Researcher: How does a small helical binder cover a patch of oily side chains while also satisfying the acidic and polar groups around it? That is the problem at this site on a trafficking protein particle complex subunit from Pichiaceae.

The target sequence is MSYYFVILGSTNEPLYELDIGTYRQNGDGSINFPAEINELKQFIANASLDILENVQFKSNQIFFKNIDSFYGYSIDIYLTQGNTKFVILTNCKNYDESIRQFCIEINEIYVKKILSPFYDSNTPIRSKVFDAKVRQLVKKYL

The starting design, a 73-residue minibinder, is QKKKKEKRKKKKRIRYLKRLLKRVEPFLKRRREELKARIASGDDSPSEEAFRFLARLSRRFKRFKKLVKKLEQ

Backbone model:
Amino acid sequence: MSYYFVILGSTNEPLYELDIGTYRQNGDGSINFPAEINELKQFIANASLDILENVQFKSNQIFFKNIDSFYGYSIDIYLTQGNTKFVILTNCKNYDESIRQFCIEINEIYVKKILSPFYDSNTPIRSKVFDAKVRQLVKKYL
Amino acid sequence: QKKKKEKRKKKKRIRYLKRLLKRVEPFLKRRREELKARIASGDDSPSEEAFRFLARLSRRFKRFKKLVKKLEQ
């Protein structure tokens, strides 16, 4: 089972992307997306934002569970300030609360990163420190 | 200066969206050809889910193409 995590900026281009293998169910963190999902995951993640636009102003929700589905994969979206979206595509079941907590802690490190005077807003995040922190949170929750 | 920076960001967005379309288009073509071949061979077992999936993906692809054209004007 696997997760695809992407941070989409205010104009929906990727700021950070990570393919994640699960350590659950005796996994070793190996990524096992089918070839078709690998070809389409960036498109599916970006296309799911059309659905978010229809619903985000109808509620006070910031975490949208299973907003879209594709080939047995579900899409979760965590909405954060500045019209930035954390999008997770996965075929893992019953991990919704873990995904929510992952997004909450990702948002803490993301906000610290974008408040840095050296970060140019809405550009790719290339920091090795940021990547290491994301990977720590992956091990903790996913 | 600010205008030039925004123009570069818009070009990057358009290139990214075009790359996504380029990846999806051959997938759609393959799936359509597979479905046509099954129907032509007399195999009427394609599921309703397969038809609905292809239709949904096709609609999203068309919508994305319209977005890209709008951004390029």

Modeller: The binder lays two helices across the target's L40, F43 and F70, with the target's acidic E36, D50 and D68 nearby. All structures and outcomes here are computational predictions, judged at the interface, and none is measured. Each design is compared with the parent, the best design so far.

Researcher: Start with R23H and F53Y. The binder's R23, in helix 1, hydrogen-bonds to the target's Q42 and N38 backbone, while F53, in helix 2, rests on the target's F70 and Y71.

Modeller: Computed binding holds level, so the parent stays. H23 only grazes the target's E39 and L40, and Y53 keeps F70 but leaves Y71. The hydrogen bonds from R23 appear dispensable.

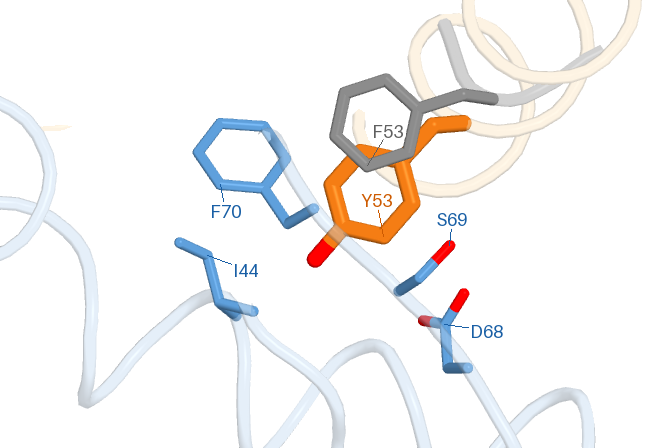
F53Y near the target's S69 and F70, with the old binder laid onto the new pose; old side chains are gray, new ones orange and target residues blue. Here and below, any dashes link polar atoms that lie close in one sampled model; the text follows the consensus of the predictions, so the two can differ.

Researcher: What about K12R with R60H? K12 has no lasting contact, and R60 lies against the target's F43 and A47, forming a salt bridge with D68.

Modeller: Computed binding goes up, and this becomes the parent. R12 reaches a target loop, hydrogen-bonding to the N122 backbone and touching P124. H60 keeps F43 and A47 and hydrogen-bonds to D50. Either mutation could be responsible.

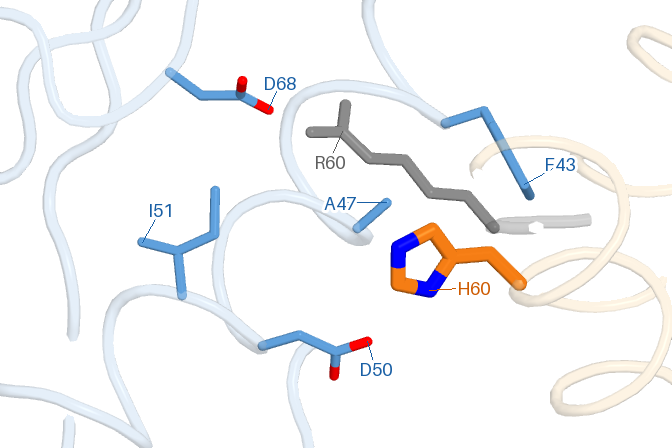
R60H beside the target's F43, A47, D50 and D68.

Researcher: Then R12L and R59S? R12 holds the target's N122 and P124, whereas R59 has no stable partner.

Modeller: Down goes computed binding, and both are dropped. Neither new residue settles on the target, and the binder's K5 and K9 lose contacts with the same loop. Leucine cannot donate a side-chain hydrogen bond, which may loosen this end of the helix.

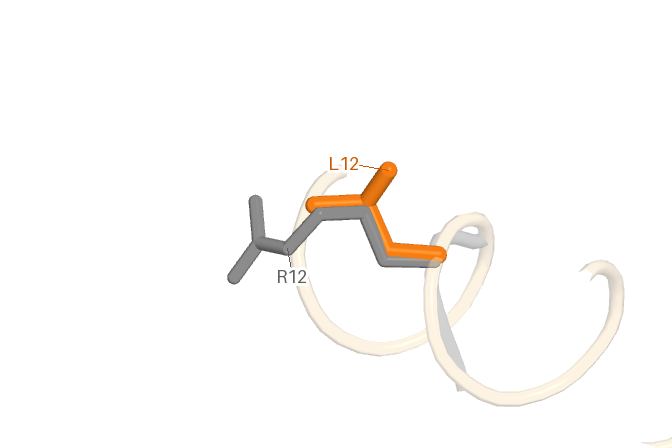
R12L, with the old binder laid onto the new pose and no target residue close enough to draw.

Researcher: And R12M with R63E? Here the arginine at the target's N122 is replaced along with the one paired with D50.

Modeller: Computed binding goes down again. Neither M12 nor E63 finds a lasting partner. Methionine has length without arginine's hydrogen-bond donors, and glutamate may be repelled by the target's D50.

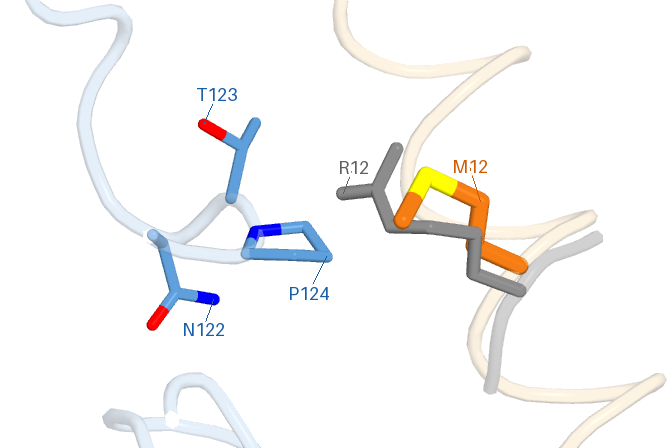
R12M near the target's N122, T123 and P124.

Researcher: How do K5L and R23L fare? K5 forms a salt bridge with the target's D120, and R23 now just brushes N38 and E39.

Modeller: They leave computed binding about where it is, and the parent stands. L5 makes no persistent contact, and L23 skims the target's L40 and Q42. The peripheral salt bridge seems to contribute little.

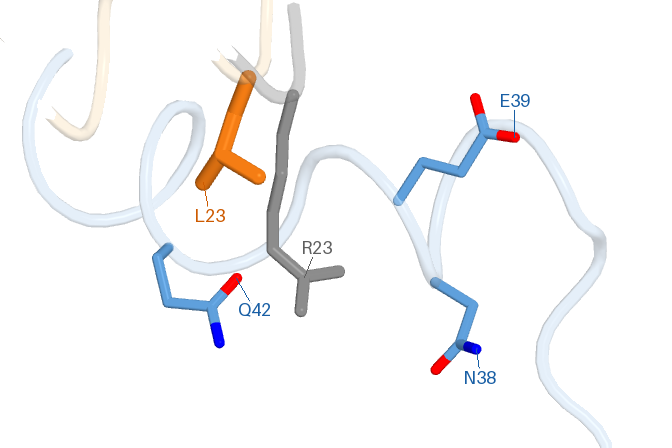
R23L near the target's N38, E39 and Q42.

Researcher: Take R12T and R56N. R12 meets the target's N122 and P124, and in this parent R56 pairs with D68.

Modeller: Computed binding goes down, so neither is kept. The binder shifts, putting T12 against the target's T11 and N56 against F70. Every replacement of R12 has accompanied a decline, which suggests that arginine matters, though each came with another mutation.

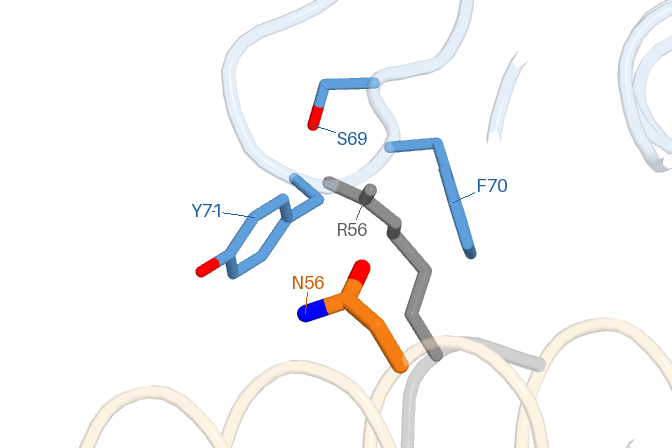
R56N near the target's S69, F70 and Y71, with the old binder laid onto the new pose.

Researcher: What of K5N and V24M? K5 pairs with the target's D120, and V24, midway along helix 1, sits on F43.

Modeller: This pair sends computed binding down. N5 has no firm contact. M24 touches the target's L40 and F43, but the binder's L20 comes off F43. Since the K5 bridge looked expendable earlier, the longer methionine is the likelier culprit.

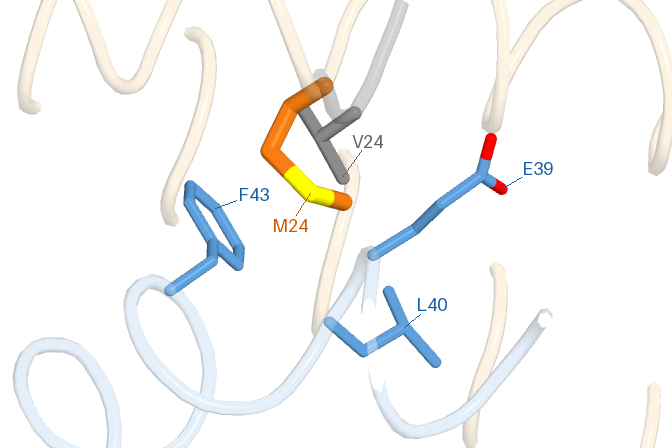
V24M beside the target's E39, L40 and F43.

Researcher: Consider L20F with R63W. L20 nestles against the target's Q42, F43 and N46, and R63 makes its salt bridge with D50.

Modeller: Computed binding goes down steeply, and the parent remains. The binder has no reliable predicted placement, so contacts cannot explain the result. Bulkier rings or the loss of the charge pair are plausible causes.

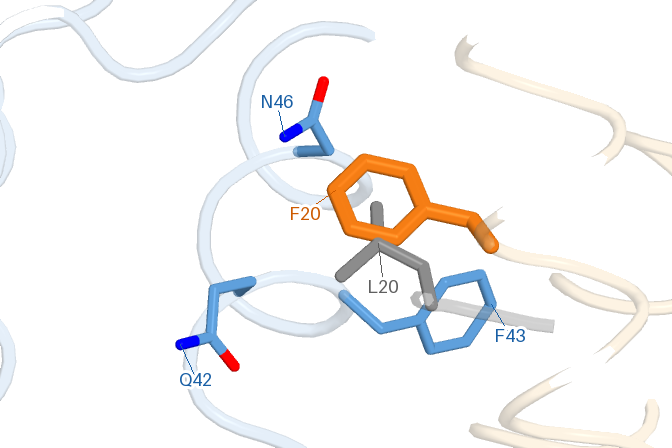
L20F with the target's Q42, F43 and N46.

Researcher: What happens with R13Q and R56A? R13 leans on the target's T11, and R56 pairs with D68.

Modeller: Computed binding goes up, giving a new parent. The binder shifts: Q13 keeps the target's T11 and hydrogen-bonds to N12, A56 rests on F70, and R12 now touches T11. Shorter side chains may let the helices settle differently, though the credit cannot be divided.

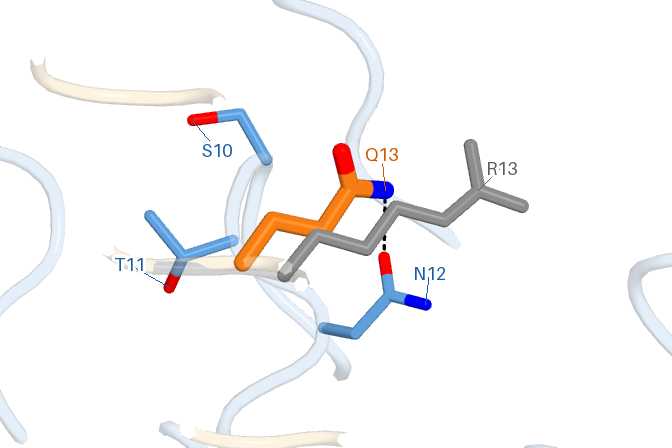
R13Q near the target's S10, T11 and N12, with the old binder laid onto the new pose.

Researcher: And F64K alone? F64, in helix 2, covers the target's F43, N46 and A47.

Modeller: There is no real change in computed binding, and it is not adopted. K64 hydrogen-bonds to the target's N46 and forms a salt bridge with D50, while the binder's Q13 loses N12. The polar gains may just offset the lost contacts.

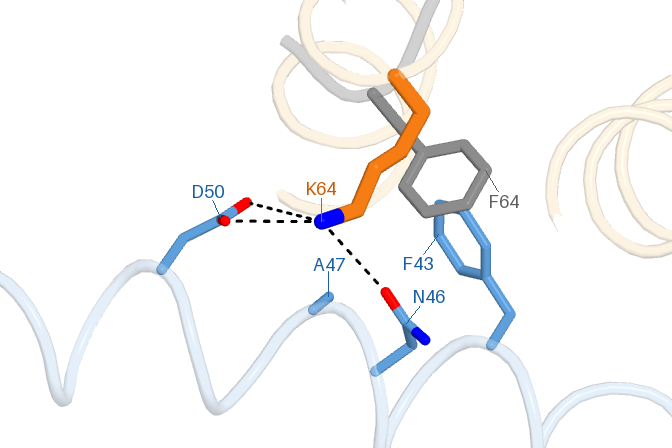
F64K among the target's F43, N46, A47 and D50, with the old binder laid onto the new pose.

Researcher: Suppose F64K comes with H60K. F64 covers that same patch, while H60 now touches the target's F43, A47 and F70 and hydrogen-bonds to D68 and the S69 backbone.

Modeller: Together they take computed binding up, and both enter the parent. K60 stretches across the target's F43, I44, A47 and F70 to pair with D68. K64 touches F43 and bonds to N46 and D50. Lysine probably suits this boundary because its carbon chain covers oily surface while its charged tip reaches an acid. F64K alone was neutral, so H60K makes the difference, at least alongside K64.

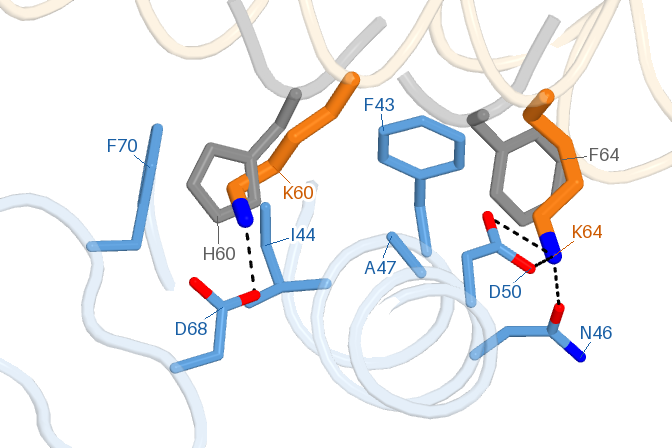
H60K and F64K with the target's F43, I44, N46, D50, D68 and F70.

Researcher: How about V24W? The valine sits against the target's L40 and F43.

Modeller: Computed binding goes down sharply, so valine stays. W24 touches the target's E39 as well as L40 and F43, but the binder's K60 loses I44. As with methionine, extra bulk here probably disturbs the fit of other residues.

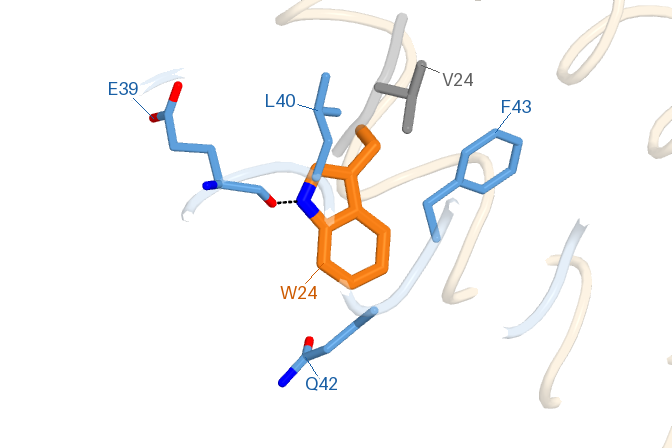
V24W beside the target's E39, L40, Q42 and F43.

Researcher: What do Y16R and R23E do? Y16 lies over the target's E13 and P14, and R23 has only a glancing contact with Q42.

Modeller: They drive computed binding far down and are discarded. No dependable bound structure emerges, so any reason is tentative. Arginine may replace the ring on the target's P14 poorly, or glutamate may be unwelcome near E39.

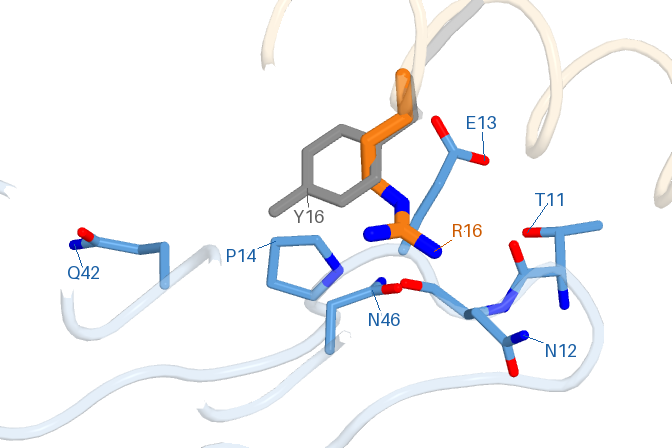
Y16R near the target's E13, P14 and Q42, with the variant laid onto the parent's pose.

Researcher: And K9A with F53R? K9 touches the target's T11, and F53 contacts L40, F70 and Y71.

Modeller: Computed binding hardly moves, leaving the parent in place. A9 only skirts the target's T11 and E13, and R53 keeps just Y71. The contacts do not explain why so much lost packing costs so little, but position 53 seems tolerant.

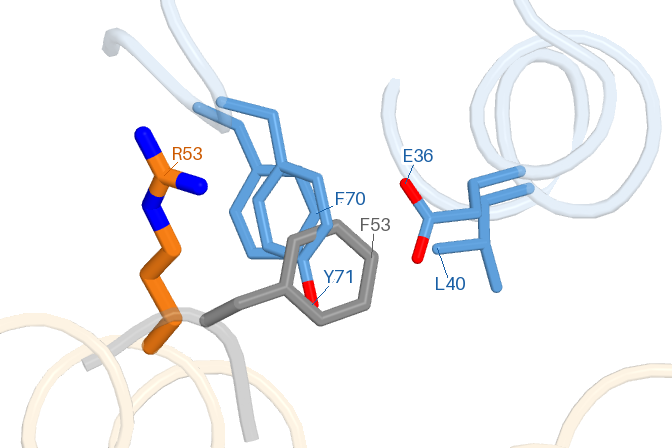
F53R near the target's E36, L40, F70 and Y71.

Researcher: What about Q13L? The glutamine rests on the target's T11.

Modeller: With leucine, computed binding goes down, and Q13 is retained. L13 touches the target's T11 and E13, but the binder's K9 loses T11 and Y16 loses E13. A branched, oily side chain may fit this polar loop poorly and displace its neighbours.

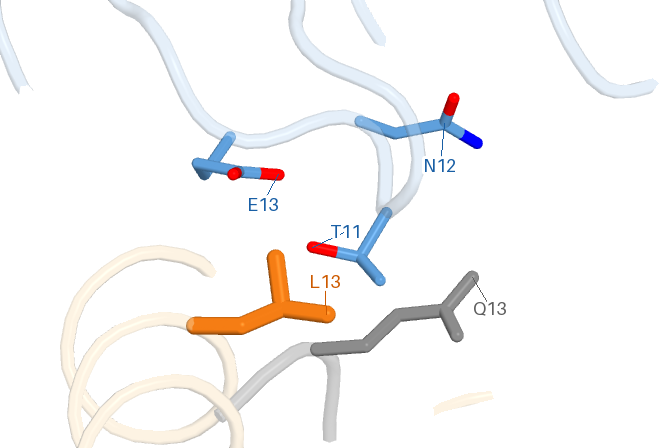
Q13L beside the target's T11, N12 and E13.

Researcher: Take F27H. F27, in helix 1, lies against the target's E36, E39 and L40.

Modeller: Computed binding goes up, and H27 joins the parent. It keeps those contacts and adds a hydrogen bond to the target's E36, while the binder's R30 switches its salt bridge from E39 to E36. Histidine probably suits this spot because it offers both a ring for L40 and a donor for the acid.

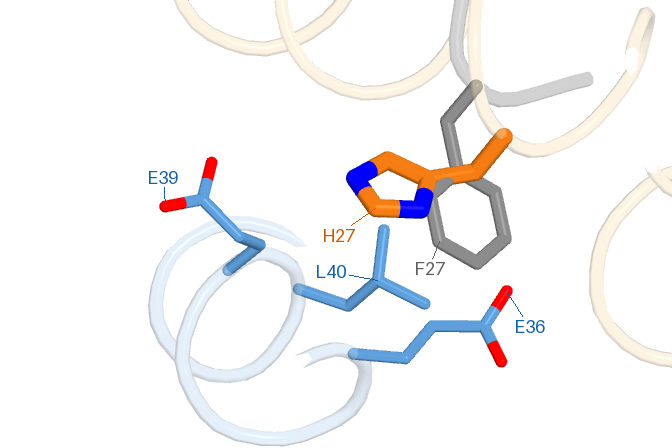
F27H with the target's E36, E39 and L40.

Researcher: What about H27F with R32T? H27 hydrogen-bonds to the target's E36 and touches E39 and L40, while R32 has no regular contact.

Modeller: Computed binding goes down by a wide margin, and neither carries forward. F27 touches the target's E36 and L40 without the hydrogen bond, and the binder's R30 loses its bridge to E36. That supports histidine's role, though T32, which stays off the target, may contribute indirectly.

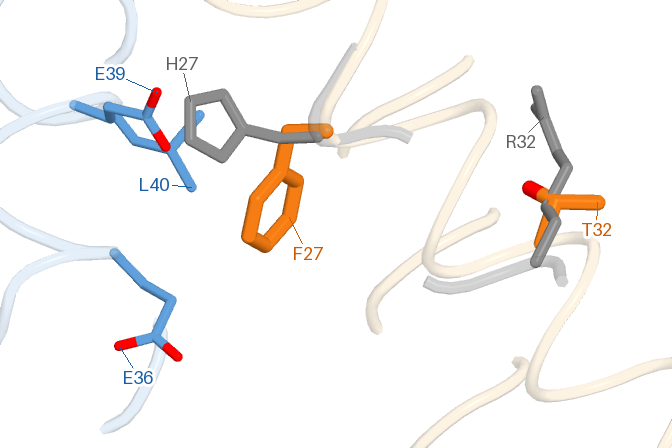
H27F and R32T, shown with the target's E36, E39 and L40.

Researcher: And R31K with L57V? R31 pairs with the target's E36, and L57, in helix 2, spans L40, F43 and F70.

Modeller: Computed binding goes down, so the parent stays. K31 preserves the salt bridge, but V57 reaches only the target's F70. The shorter side chain is the likelier cause, since it leaves L40 and F43 less covered.

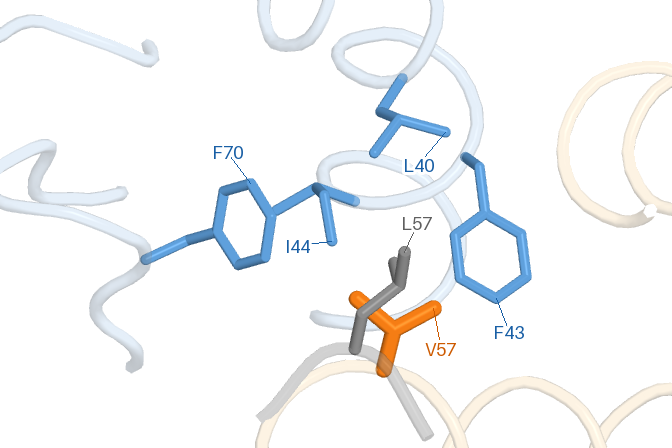
L57V near the target's L40, F43, I44 and F70.

Researcher: Which design is best overall?

Modeller: The one carrying K12R, R13Q, F27H, R56A, R60K and F64K relative to the start. Its computed binding is far higher, and its interface is predicted with confidence.

Its sequence is QKKKKEKRKKKRQIRYLKRLLKRVEPHLKRRREELKARIASGDDSPSEEAFRFLAALSRKFKRKKKLVKKLEQ

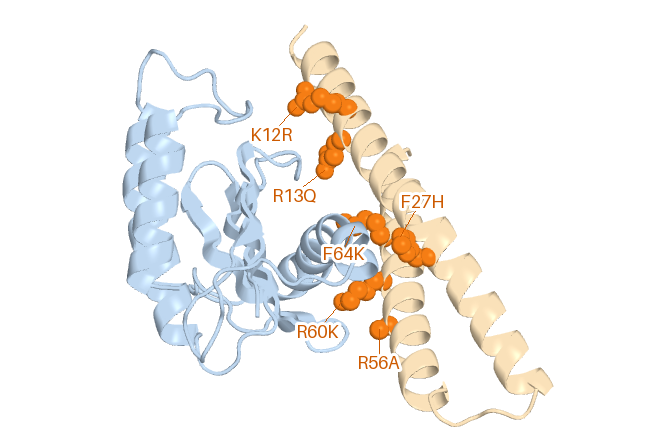
The final complex, with the target pale blue, the binder pale orange and side chains that differ from the start as orange spheres.

Researcher: What does this target want from a binder?

Modeller: The predictions favor a snug aliphatic centre, with the binder's L20, V24 and L57 over the target's L40 and F43, and A56 against F70. Around it they favor side chains that both pack and make polar bonds: histidine at 27 for the target's E36, supported by R30 and R31, and lysines at 60 and 64, crossing F43 toward D68 and D50. Along the target's T11 to P14 loop, the best design uses R12, Q13 and the ring of Y16. Binder positions 5, 9 and 53 look more forgiving.

The predictions disfavor extra bulk at binder position 24 and leucine at 13. Less certainly, because these mutations came in pairs, they argue against enlarging L20, shortening L57, replacing R12, Y16 or R63, and placing glutamate near the target's acidic side chains.